The target is a DUF2877 domain-containing protein from Vagococcus fluvialis.

Target sequence: MKSTFKTLIFKEISVETLNKVKEIHLDLEKRLDTVGFYRQTFFTDIEKITYEFLITGSKLLTKSILDGDKETIRLGITKLIGLGHGLTPSGDDFLTGFCLILNSSETIDKEIIAIFNEALEDEMKQTNLISQNQLKLAIKRQALKPIIQLINQLNEEPNSPQIEETLLEIMSIGSSSGSDILFGIPEGIKVISKN

Starting binder sequence: NEEEKREEEEKIRKVAREIVKRTRKSGGANASDYGVEYDDDFLIEALSLMTTKYLREFFPGSGKLPFFSEDDIRDIVREILEE

Computed backbone of the complex, before any changes:
Amino acid sequence: MKSTFKTLIFKEISVETLNKVKEIHLDLEKRLDTVGFYRQTFFTDIEKITYEFLITGSKLLTKSILDGDKETIRLGITKLIGLGHGLTPSGDDFLTGFCLILNSSETIDKEIIAIFNEALEDEMKQTNLISQNQLKLAIKRQALKPIIQLINQLNEEPNSPQIEETLLEIMSIGSSSGSDILFGIPEGIKVISKN
Amino acid sequence: NEEEKREEEEKIRKVAREIVKRTRKSGGANASDYGVEYDDDFLIEALSLMTTKYLREFFPGSGKLPFFSEDDIRDIVREILEE
């Protein structure tokens, strides 16, 4: 049976939710060593350069949106699309989590969201069809059930012990895919909670 | 020249083999969850896109492959998968 893709909308992020998201992001940085964004060990130059480009691209994208730098948004997406390994590369997975949050927000300037979505739709043609379909769902505020479940838990009950179980479920998606989506979610929340 | 072409082919093959190896080691994707038929054509296209991305980002003259087209890279990836 197909797990349902769920639609997400939320308004202003509470201080409690924002603090919990920051705690989770830092905790994951300490406890994970995956092949993507939460990487701490490098065995080859390609792994190290890939990580550096992932981090650089994500920071460029988040900063461009925070600064309202409309021309730079596409550059950030271009750096991330298709970057990583496997059939949902880490850059695509980051963009999935980030895109889901950005498009679910009612606080971000609609012109910024439109520019991001247009650039993402153009640039996603540079990655494979699995990633394209994942990204198309994220633009429509849809994702796999445990991802939406996590965001709802964070928004509604940030101190719930269920959050850890949901995080573990997401982290079991692929070798690093769930973890890379998880990296995109706190980065997205940071962007929509800032002004 | 012919030496530059050979050097470019060697770089392409090195990157492609790494990407094929890492993709096989990682296992399959959740293709059916996203309505994608997981077949050889899909795999060749996906690996070719990844190979092209890495060549453009990590080599001097980023985005320039004067001797090999995207179709040539796809053919190389197909070759490597059939080994």
């Amino acid at each position: 049976m197909k797990s349902t893709f769920k639609t997400l909308i939320f308004k202003e992020i509470s201080v409690e939710t924002l603090n919990k998201v920051k705690e989770i992001h830092l905790d994951l940085e300490k406890r994970l060593d995956t092949v993507g964004f939460y990487r701490q060990t490098f065995f080859t130059d390609i792994e190290k350069i890939t990580y550096e480009f992932l981090i650089t691209g994500s920071k460029l994208l988040t900063k461009s949106i925070l600064d309202g730098d409309k021309e730079t948004i596409r550059l950030g997406i271009t750096k991330l699309i298709g970057l990583g390994h496997g059939l949902t590369p880490s850059g695509d997975d980051f963009l999935t989590g980030f895109c889901l949050i950005l498009n679910s927000s009612e606080t971000i300037d609609k012109e910024i969201i439109a520019i991001f979505n247009e650039a993402l739709e153009d640039e996603m043609k540079q990655t494979n069809l699995i990633s394209q379909n994942q990204l198309k769902l994220a633009i429509k505020r849809q994702a796999l059930k445990p991802i939406i479940q996590l965001i709802n838990q964070l928004n509604e009950e940030p101190n719930s012990p269920q959050i850890e179980e949901t995080l573990l479920e997401i982290m079991s998606i692929g070798s690093s895919s769930g973890s890379d989506i998880l990296f995109g979610i706190p980065e997205g929340i940071k962007v929509i909670s800032k002004n | 020249n012919e030496e530059e072409k050979r050097e470019e082919e060697e770089k392409i093959r090195k990157v492609a083999r790494e990407i094929v190896k890492r993709t096989r080691k990682s296992g399959g994707a959740n293709a059916s969850d996203y309505g994608v038929e997981y077949d050889d054509d899909f795999l060749i296209e996906a690996l070719s896109l990844m190979t092209t991305k890495y060549l453009r980002e990590f080599f001097p003259g980023s985005g320039k492959l004067p001797f090999f087209s995207e179709d040539d890279i796809r053919d190389i990836v197909r070759e490597i998968l059939e080994e």

All structures and outcomes here reflect a computed view of the interface, not laboratory measurements.

## Design 1: positions 38 and 57

Together, Tyr38→Val and Glu57→Leu render the binder stickier toward the target in the prediction. In a binder loop, Val38 keeps the tyrosine's contact with target Leu87. On the binder's second helix, Leu57 lies against target Phe53, as the glutamate did. Leucine plausibly suits that aromatic surface better than a charged group does, although this pair alone cannot separate the effects. Both swaps are carried forward into the best design so far.

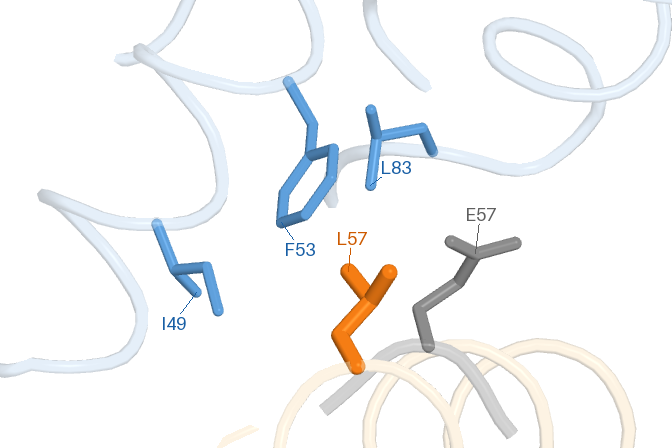
Glu57→Leu beside target Ile49, Phe53 and Leu83, with the old side chain gray, the new one orange and target residues blue. Each close-up shows one of several predicted models, with close polar atoms joined by dashes; the text goes by what most predictions agree on, which may be fewer bonds.

## Design 2: positions 33 and 58

Asp33→Glu with Phe58→Tyr makes predicted binding no different from that of the best design so far. Binder loop residue 33 remains acidic and still touches target Thr4. On the second helix, Tyr58 meets target Ile46 and Ile49 just as the phenylalanine did, so the added hydroxyl appears to bring nothing. Neither swap is kept.

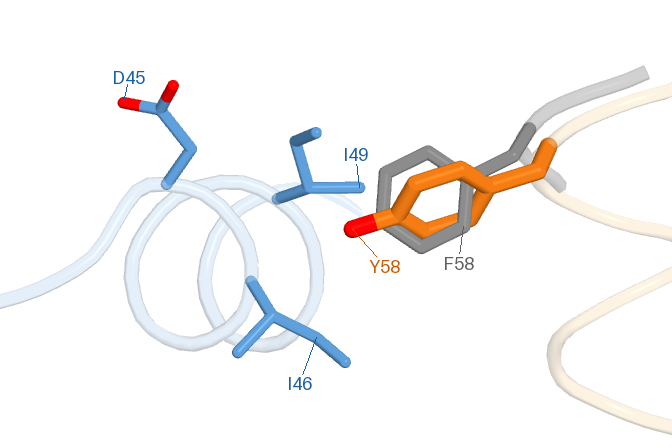
Phe58→Tyr near target Asp45, Ile46 and Ile49.

## Design 3: positions 34 and 58

For Tyr34→His with Phe58→Trp, the computed verdict is strongly detrimental. Binder Tyr34 reaches from a loop across target Phe5, Ile130, Asn133, Gln134 and Leu137, hydrogen-bonding to Gln134 and, through the backbone, to Asn133. The smaller, more polar histidine touches only Ile130 and Gln134 and makes neither bond. The bulkier Trp58 keeps target Ile49 but loses Ile46. The losses at 34 are broader, but either swap could contribute, and both are dropped.

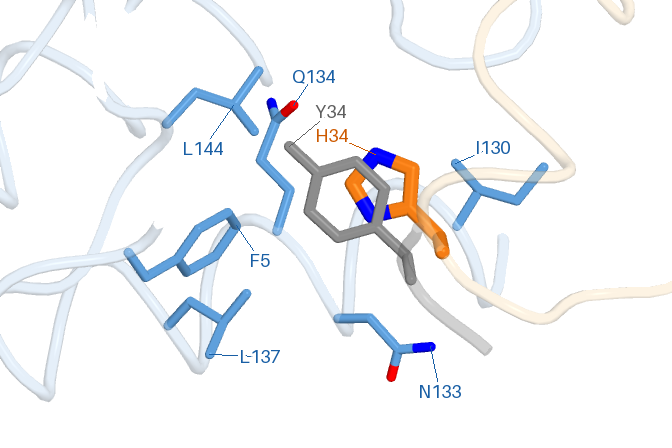
Tyr34→His among target Phe5, Ile130, Asn133, Gln134 and Leu137.

## Design 4: position 49

With Leu49→Phe, the binder's modelled hold on the target is looser. Leu49, on the second helix, rests against target Gln126 and Thr127, whereas phenylalanine only grazes Gln126. The rigid ring probably cannot settle where the branched side chain fits, so a larger hydrophobic residue yields less contact. Leucine stays.

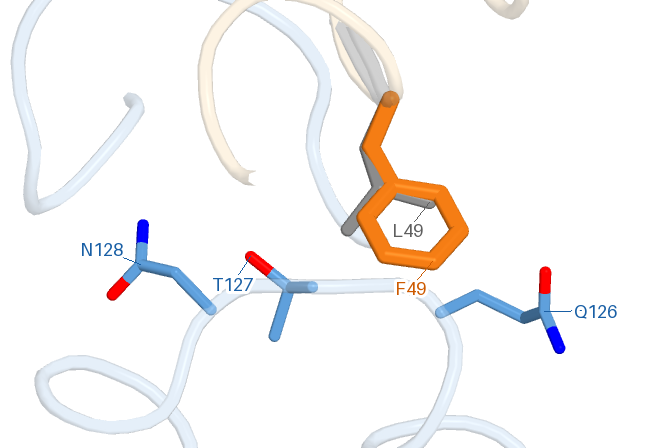
Leu49→Phe beside target Gln126, Thr127 and Asn128.

## Design 5: positions 22 and 70

Arg22→Lys and Glu70→Asp are predicted to render the binder no more or less sticky. On the first helix, lysine preserves the arginine's salt bridge to target Glu47 and its contact with His85. Binder residue 70, on the third helix, has no consistent partner on the target in either form. Binder Glu18 gains a hydrogen bond to target Thr44 without evident benefit. Neither swap is adopted.

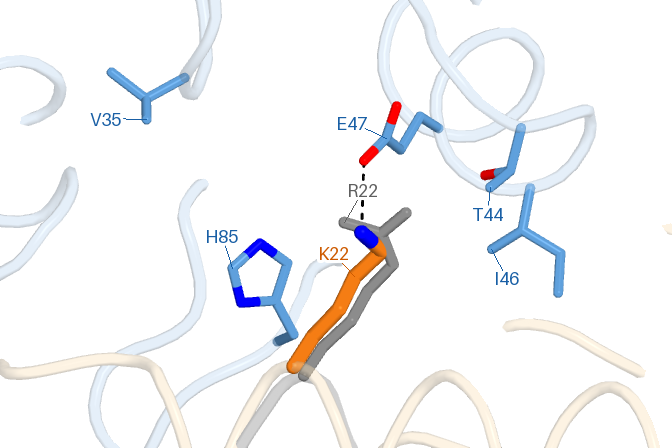
Arg22→Lys near target Glu47 and His85.

## Design 6: position 22

Arg22→Tyr makes no appreciable difference to predicted binding. Tyrosine still touches target His85 but gives up Glu47 and the salt bridge. Elsewhere, binder Glu18 loses target Ile46, binder Tyr34 loses Ile130, and binder Thr23 loses its hydrogen bond to the Gly86 backbone. The contacts do not explain the unchanged result, which suggests that the salt bridge is dispensable. Arginine is retained.

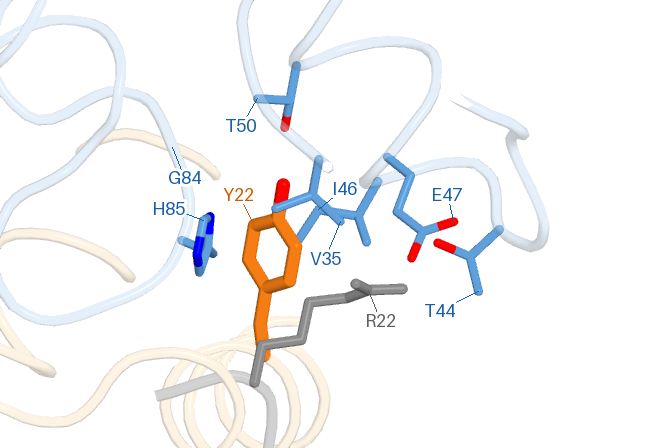
Arg22→Tyr near target Ile46, Glu47 and His85.

## Design 7: position 33

The Asp33→Trp variant is computed to be inconsequential. The large ring keeps the binder loop's contact with target Thr4 and extends it to Leu144. That extra hydrophobic contact brings no gain, perhaps because it lies at the edge of the interface and remains partly exposed. The swap is set aside.

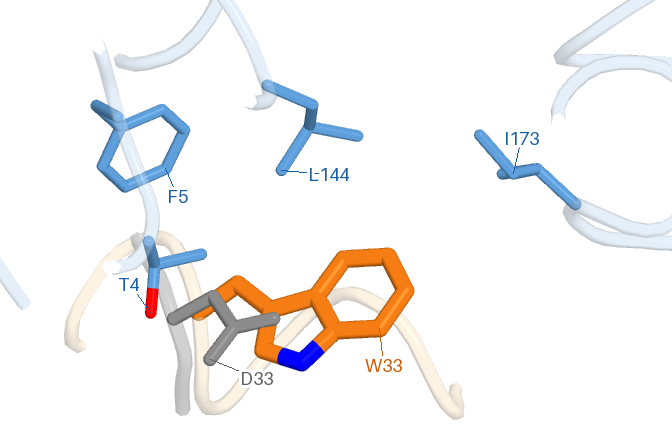
Asp33→Trp near target Thr4, Phe5 and Leu144.

## Design 8: position 33

After Asp33→Ala, the predicted hold is neither tighter nor looser. Alanine touches target Phe5 instead of Thr4, and neighbouring binder Tyr34 loses its contact with target Ile130. Acidic, bulky and small residues have now fared alike at 33, suggesting that this side chain contributes little. Aspartate remains.

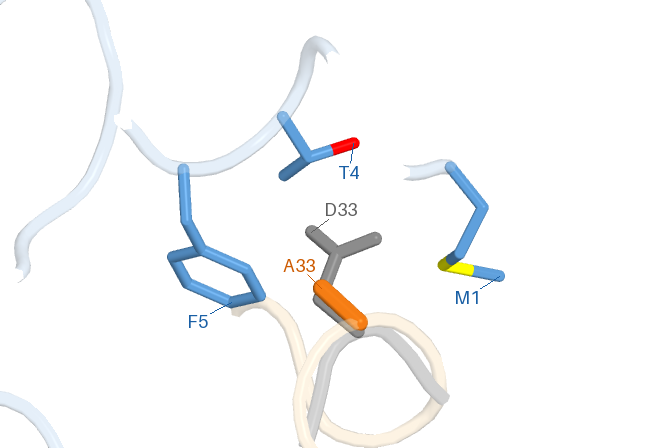
Asp33→Ala near target Met1, Thr4 and Phe5.

## Design 9: positions 53 and 57

Lys53→Glu and Leu57→Glu render the binder far less sticky in the model, to the point that it can no longer be placed reliably on the target. In the best design so far, binder Lys53 hydrogen-bonds from the second helix to the backbone of target Thr78 and Ile81, while Leu57 covers target Phe53.

Lysine can donate hydrogen bonds to backbone carbonyls, which a charged glutamate cannot. The starting binder docks with Glu57, so suspicion falls on the charge reversal at 53, though that swap is not tested alone. Both are discarded.

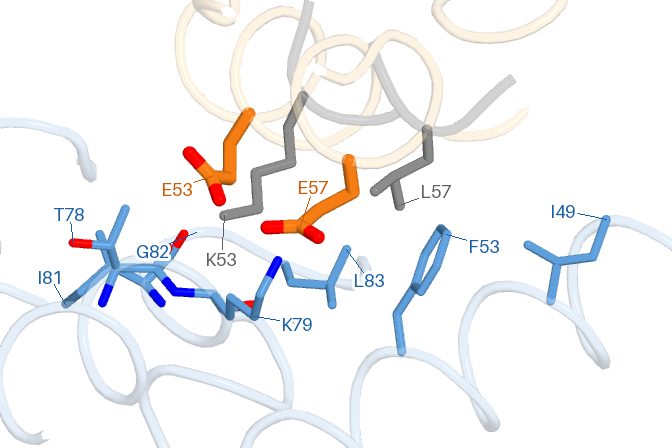
Lys53→Glu and Leu57→Glu near target Phe53, Thr78, Lys79 and Ile81.

## Design 10: position 43

Leu43→Ile is expected to make binding no different. Leucine on the second helix touches target Leu87, while isoleucine, which branches closer to the backbone, makes no lasting contact. Binder Thr23 also loses Leu87 and its hydrogen bond to the target Gly86 backbone. These contacts appear to matter little, and the swap is not kept.

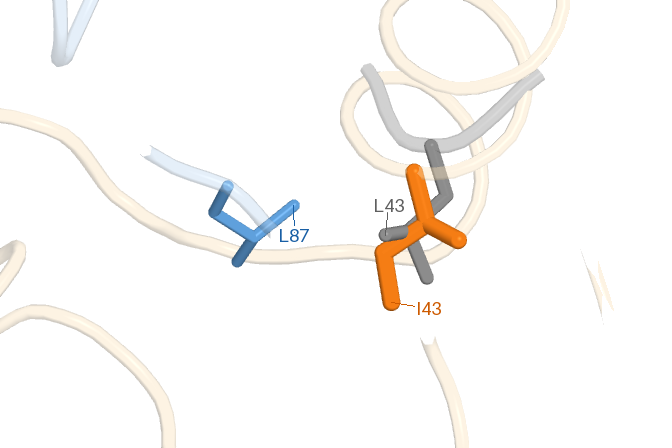
Leu43→Ile beside target Leu87.

## Design 11: position 38

The computed verdict on Val38→Tyr, which restores the starting residue, is neutral. Either side chain meets target Leu87, and with tyrosine, binder Leu43 loses Leu87 and binder Met50 loses target His85 at no clear cost. Because this design differs from the start only at 57, it points to Glu57→Leu as the source of the gain in design 1. Val38 stays.

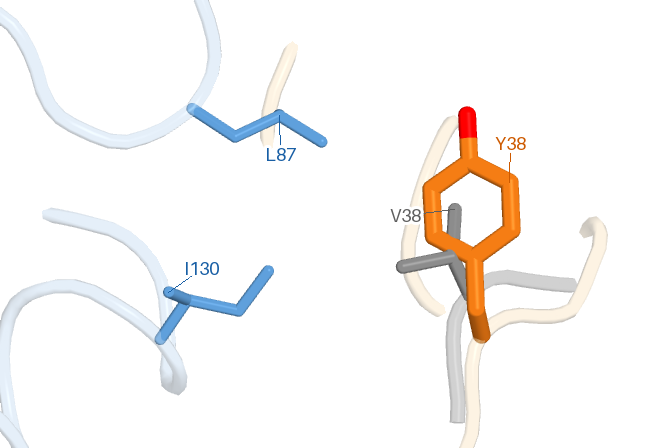
Val38→Tyr near target Leu87 and Ile130.

## Design 12: positions 29 and 46

With Ala29→Ile and Ala46→His, the modelled hold neither tightens nor loosens. In a binder loop, Ile29 reaches target Thr88, Ile173 and Ser177, where alanine only brushed Thr88. On the second helix, His46 keeps target Asn128, adds Pro89, and hydrogen-bonds to Asn128 and the Gly86 backbone.

Elsewhere, binder Arg22 gains target Ile46 and binder Lys53 gains Gly82, but binder Thr23 and Phe42 lose Leu87, and Thr23 loses its bond to Gly86. Gains and losses may cancel, or the new polar bonds may only repay the cost of displacing water. Neither swap is carried forward.

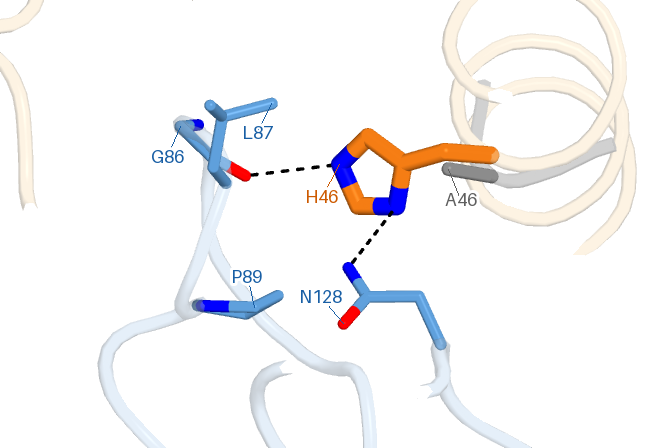
Ala46→His among target Gly86, Leu87, Pro89 and Asn128.

## Design 13: positions 31 and 36

Ala31→Pro and Val36→Ala render the binder much less sticky in the prediction. Both lie in the binder loop that covers target Ile130, and both still touch it. However, Ala36 no longer reaches target Leu129, and binder Tyr34 loses Ile130, a loss that was tolerated in designs 6 and 8. The shorter alanine may leave a hydrophobic gap, or proline may constrain the loop unfavourably. The effects cannot be separated, and both swaps are dropped.

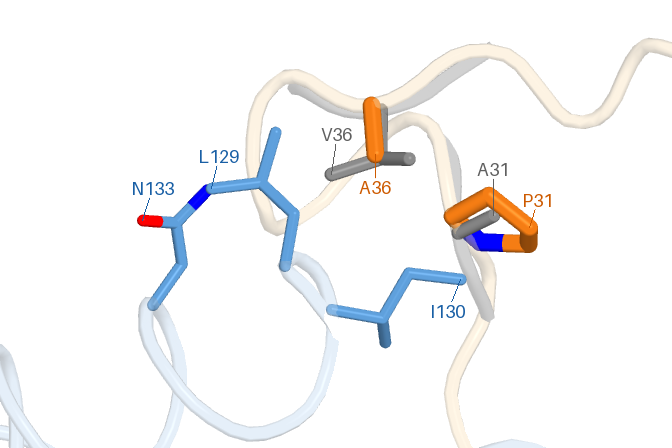
Val36→Ala and Ala31→Pro near target Leu129, Ile130 and Asn133.

## Design 14: position 54

Tyr54→Phe makes predicted binding stronger. On the second helix, the tyrosine touches target Ile46, Thr50, Leu83 and Gly84 and hydrogen-bonds to Thr50 and the Gly84 backbone. Phenylalanine gives up those bonds and instead lies along the target helix bearing Ile46, Ile49, Thr50 and Phe53. Without the hydroxyl, the ring probably settles better on this largely nonpolar face.

Binder Lys14 also gains target Ile46 and binder Glu18 bonds to Thr44, while binder Thr23, Phe42 and Leu43 lose Leu87. With Phe54, this becomes the best design so far.

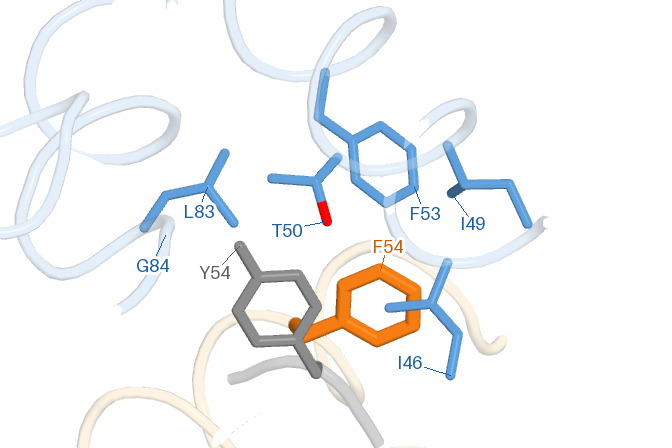
Tyr54→Phe among target Ile46, Ile49, Thr50, Phe53, Leu83 and Gly84.

## Design 15: positions 5 and 14

The variant with Lys5→Glu and Lys14→Arg is computed to be inconsequential. Both sit on the binder's first helix, where residue 5 makes no regular contact with the target before or after. Arg14 keeps the lysine's contact with target Ile46 and adds a salt bridge to Asp45. That pairing may be too exposed to water to add much. Neither swap is retained.

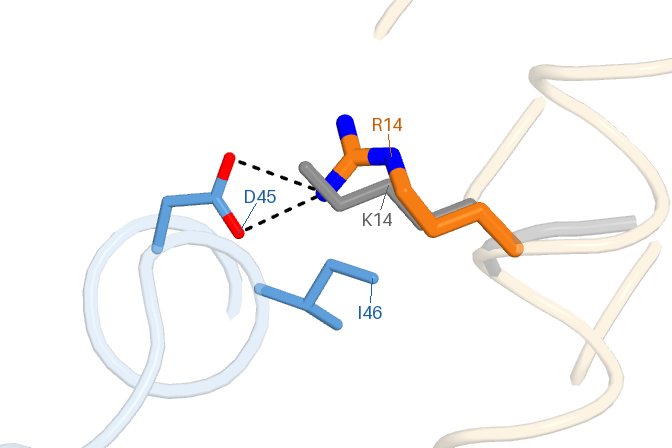
Lys14→Arg beside target Asp45 and Ile46.

## Design 16: position 18

With Glu18→Asp, the expected hold is no tighter or looser. The shorter acid on the first helix still hydrogen-bonds to target Thr44 and touches Ile46, and it no longer sits close to the like-charged Glu47. Binder Arg22 gains a hydrogen bond to target His85, while binder Lys14 loses Ile46. Any relief from repulsion seems small or offset, and glutamate stays.

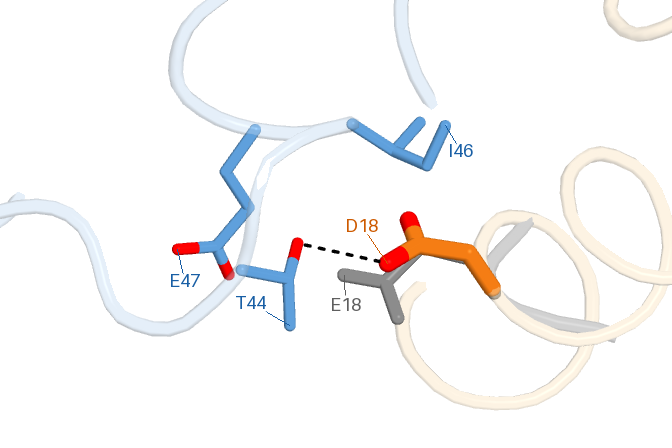
Glu18→Asp near target Thr44, Ile46 and Glu47.

## Design 17: positions 42 and 50

Phe42→Met and Met50→Asp are predicted to render the binder far less sticky, leaving no dependable bound arrangement. Both lie on the second helix. In the best design so far, Phe42 contacts target Asn128, Leu129 and Ile130, and Met50 lies along the target loop at Gly84, His85, Gly86 and Pro89. Aspartate would put a short, charged group where a flexible nonpolar chain fits, and methionine lacks the ring's broad face. Either could be responsible, and both are discarded.

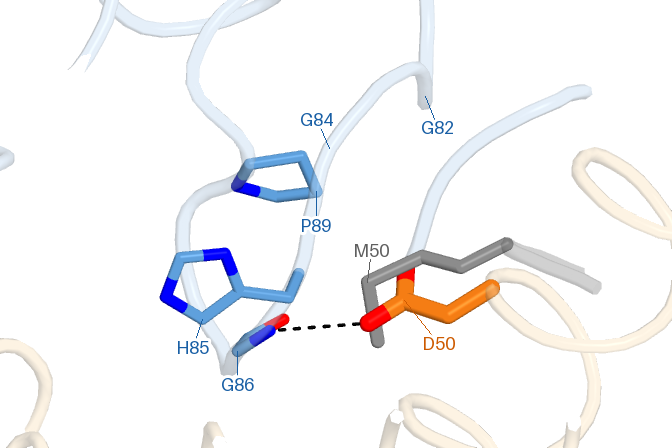
Met50→Asp near target Gly84, His85, Gly86 and Pro89.

## Design 18: position 34

Tyr34→Phe makes modelled binding no different. The ring still meets target Ile130, Asn133, Gln134 and Leu137, and the backbone hydrogen bond to Asn133 persists. It trades target Phe5 for Leu144 and loses the bond to Gln134. The hydroxyl therefore seems dispensable, and if histidine contributed to the decline in design 3, poorer coverage of this patch is the likelier reason. Tyrosine is kept.

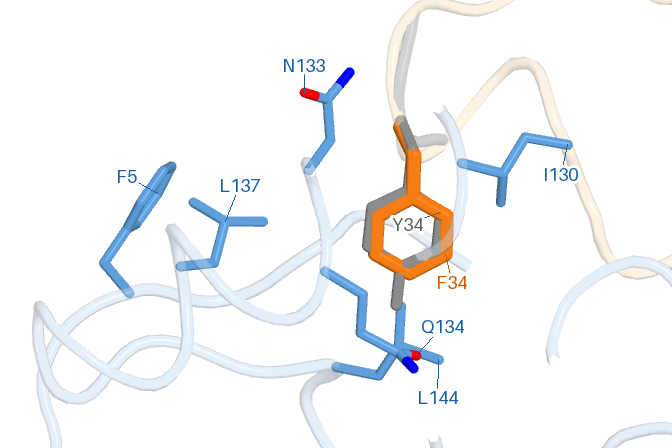
Tyr34→Phe among target Phe5, Ile130, Asn133, Gln134, Leu137 and Leu144.

## The resulting binder

The best design overall is design 14, which carries Tyr38→Val, Tyr54→Phe and Glu57→Leu. It is predicted to bind far better than the start, with a confidently modelled interface.

Final binder sequence: NEEEKREEEEKIRKVAREIVKRTRKSGGANASDYGVEVDDDFLIEALSLMTTKFLRLFFPGSGKLPFFSEDDIRDIVREILEE

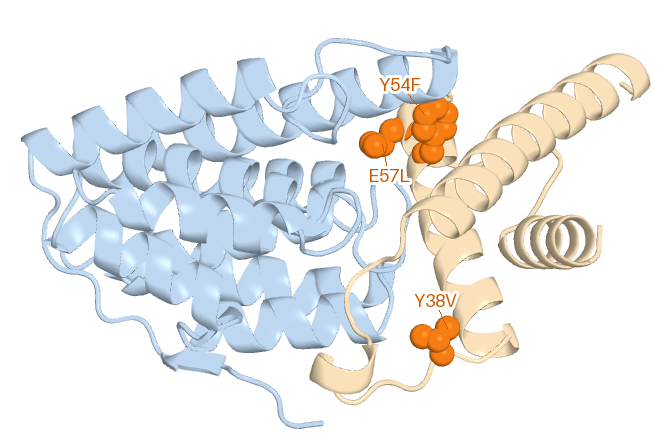
The whole final complex, with the target pale blue, the binder pale orange and side chains that differ from the start as orange spheres.

## What the predictions favour

The predictions favour nonpolar side chains against the target helix bearing Ile46, Ile49 and Phe53: phenylalanine at binder position 54, leucine at 57 and a ring such as phenylalanine at 58. Around target Leu129, Ile130 and Leu137, they favour keeping tyrosine or phenylalanine at binder position 34, along with Ala31, Val36 and Phe42. Between these patches, binder Leu49 fits against target Gln126 and Thr127, Met50 covers the glycine-rich loop, and Lys53 offers hydrogen bonds to the target backbone. The case for keeping binder residues 31, 36, 42, 50 and 53 rests on paired swaps and is less certain.

The swaps to avoid are phenylalanine at binder position 49 and, with the same caveat about pairs, acids at 50 or 53, histidine at 34 with tryptophan at 58, and proline at 31 with alanine at 36. Binder positions 22, 33, 38 and 43 tolerate the alternatives tried, and added salt bridges or hydrogen bonds bring no predicted gain by themselves. The modelled improvements come from placing well-fitting nonpolar side chains on the target's nonpolar surface, even at the cost of hydrogen bonds.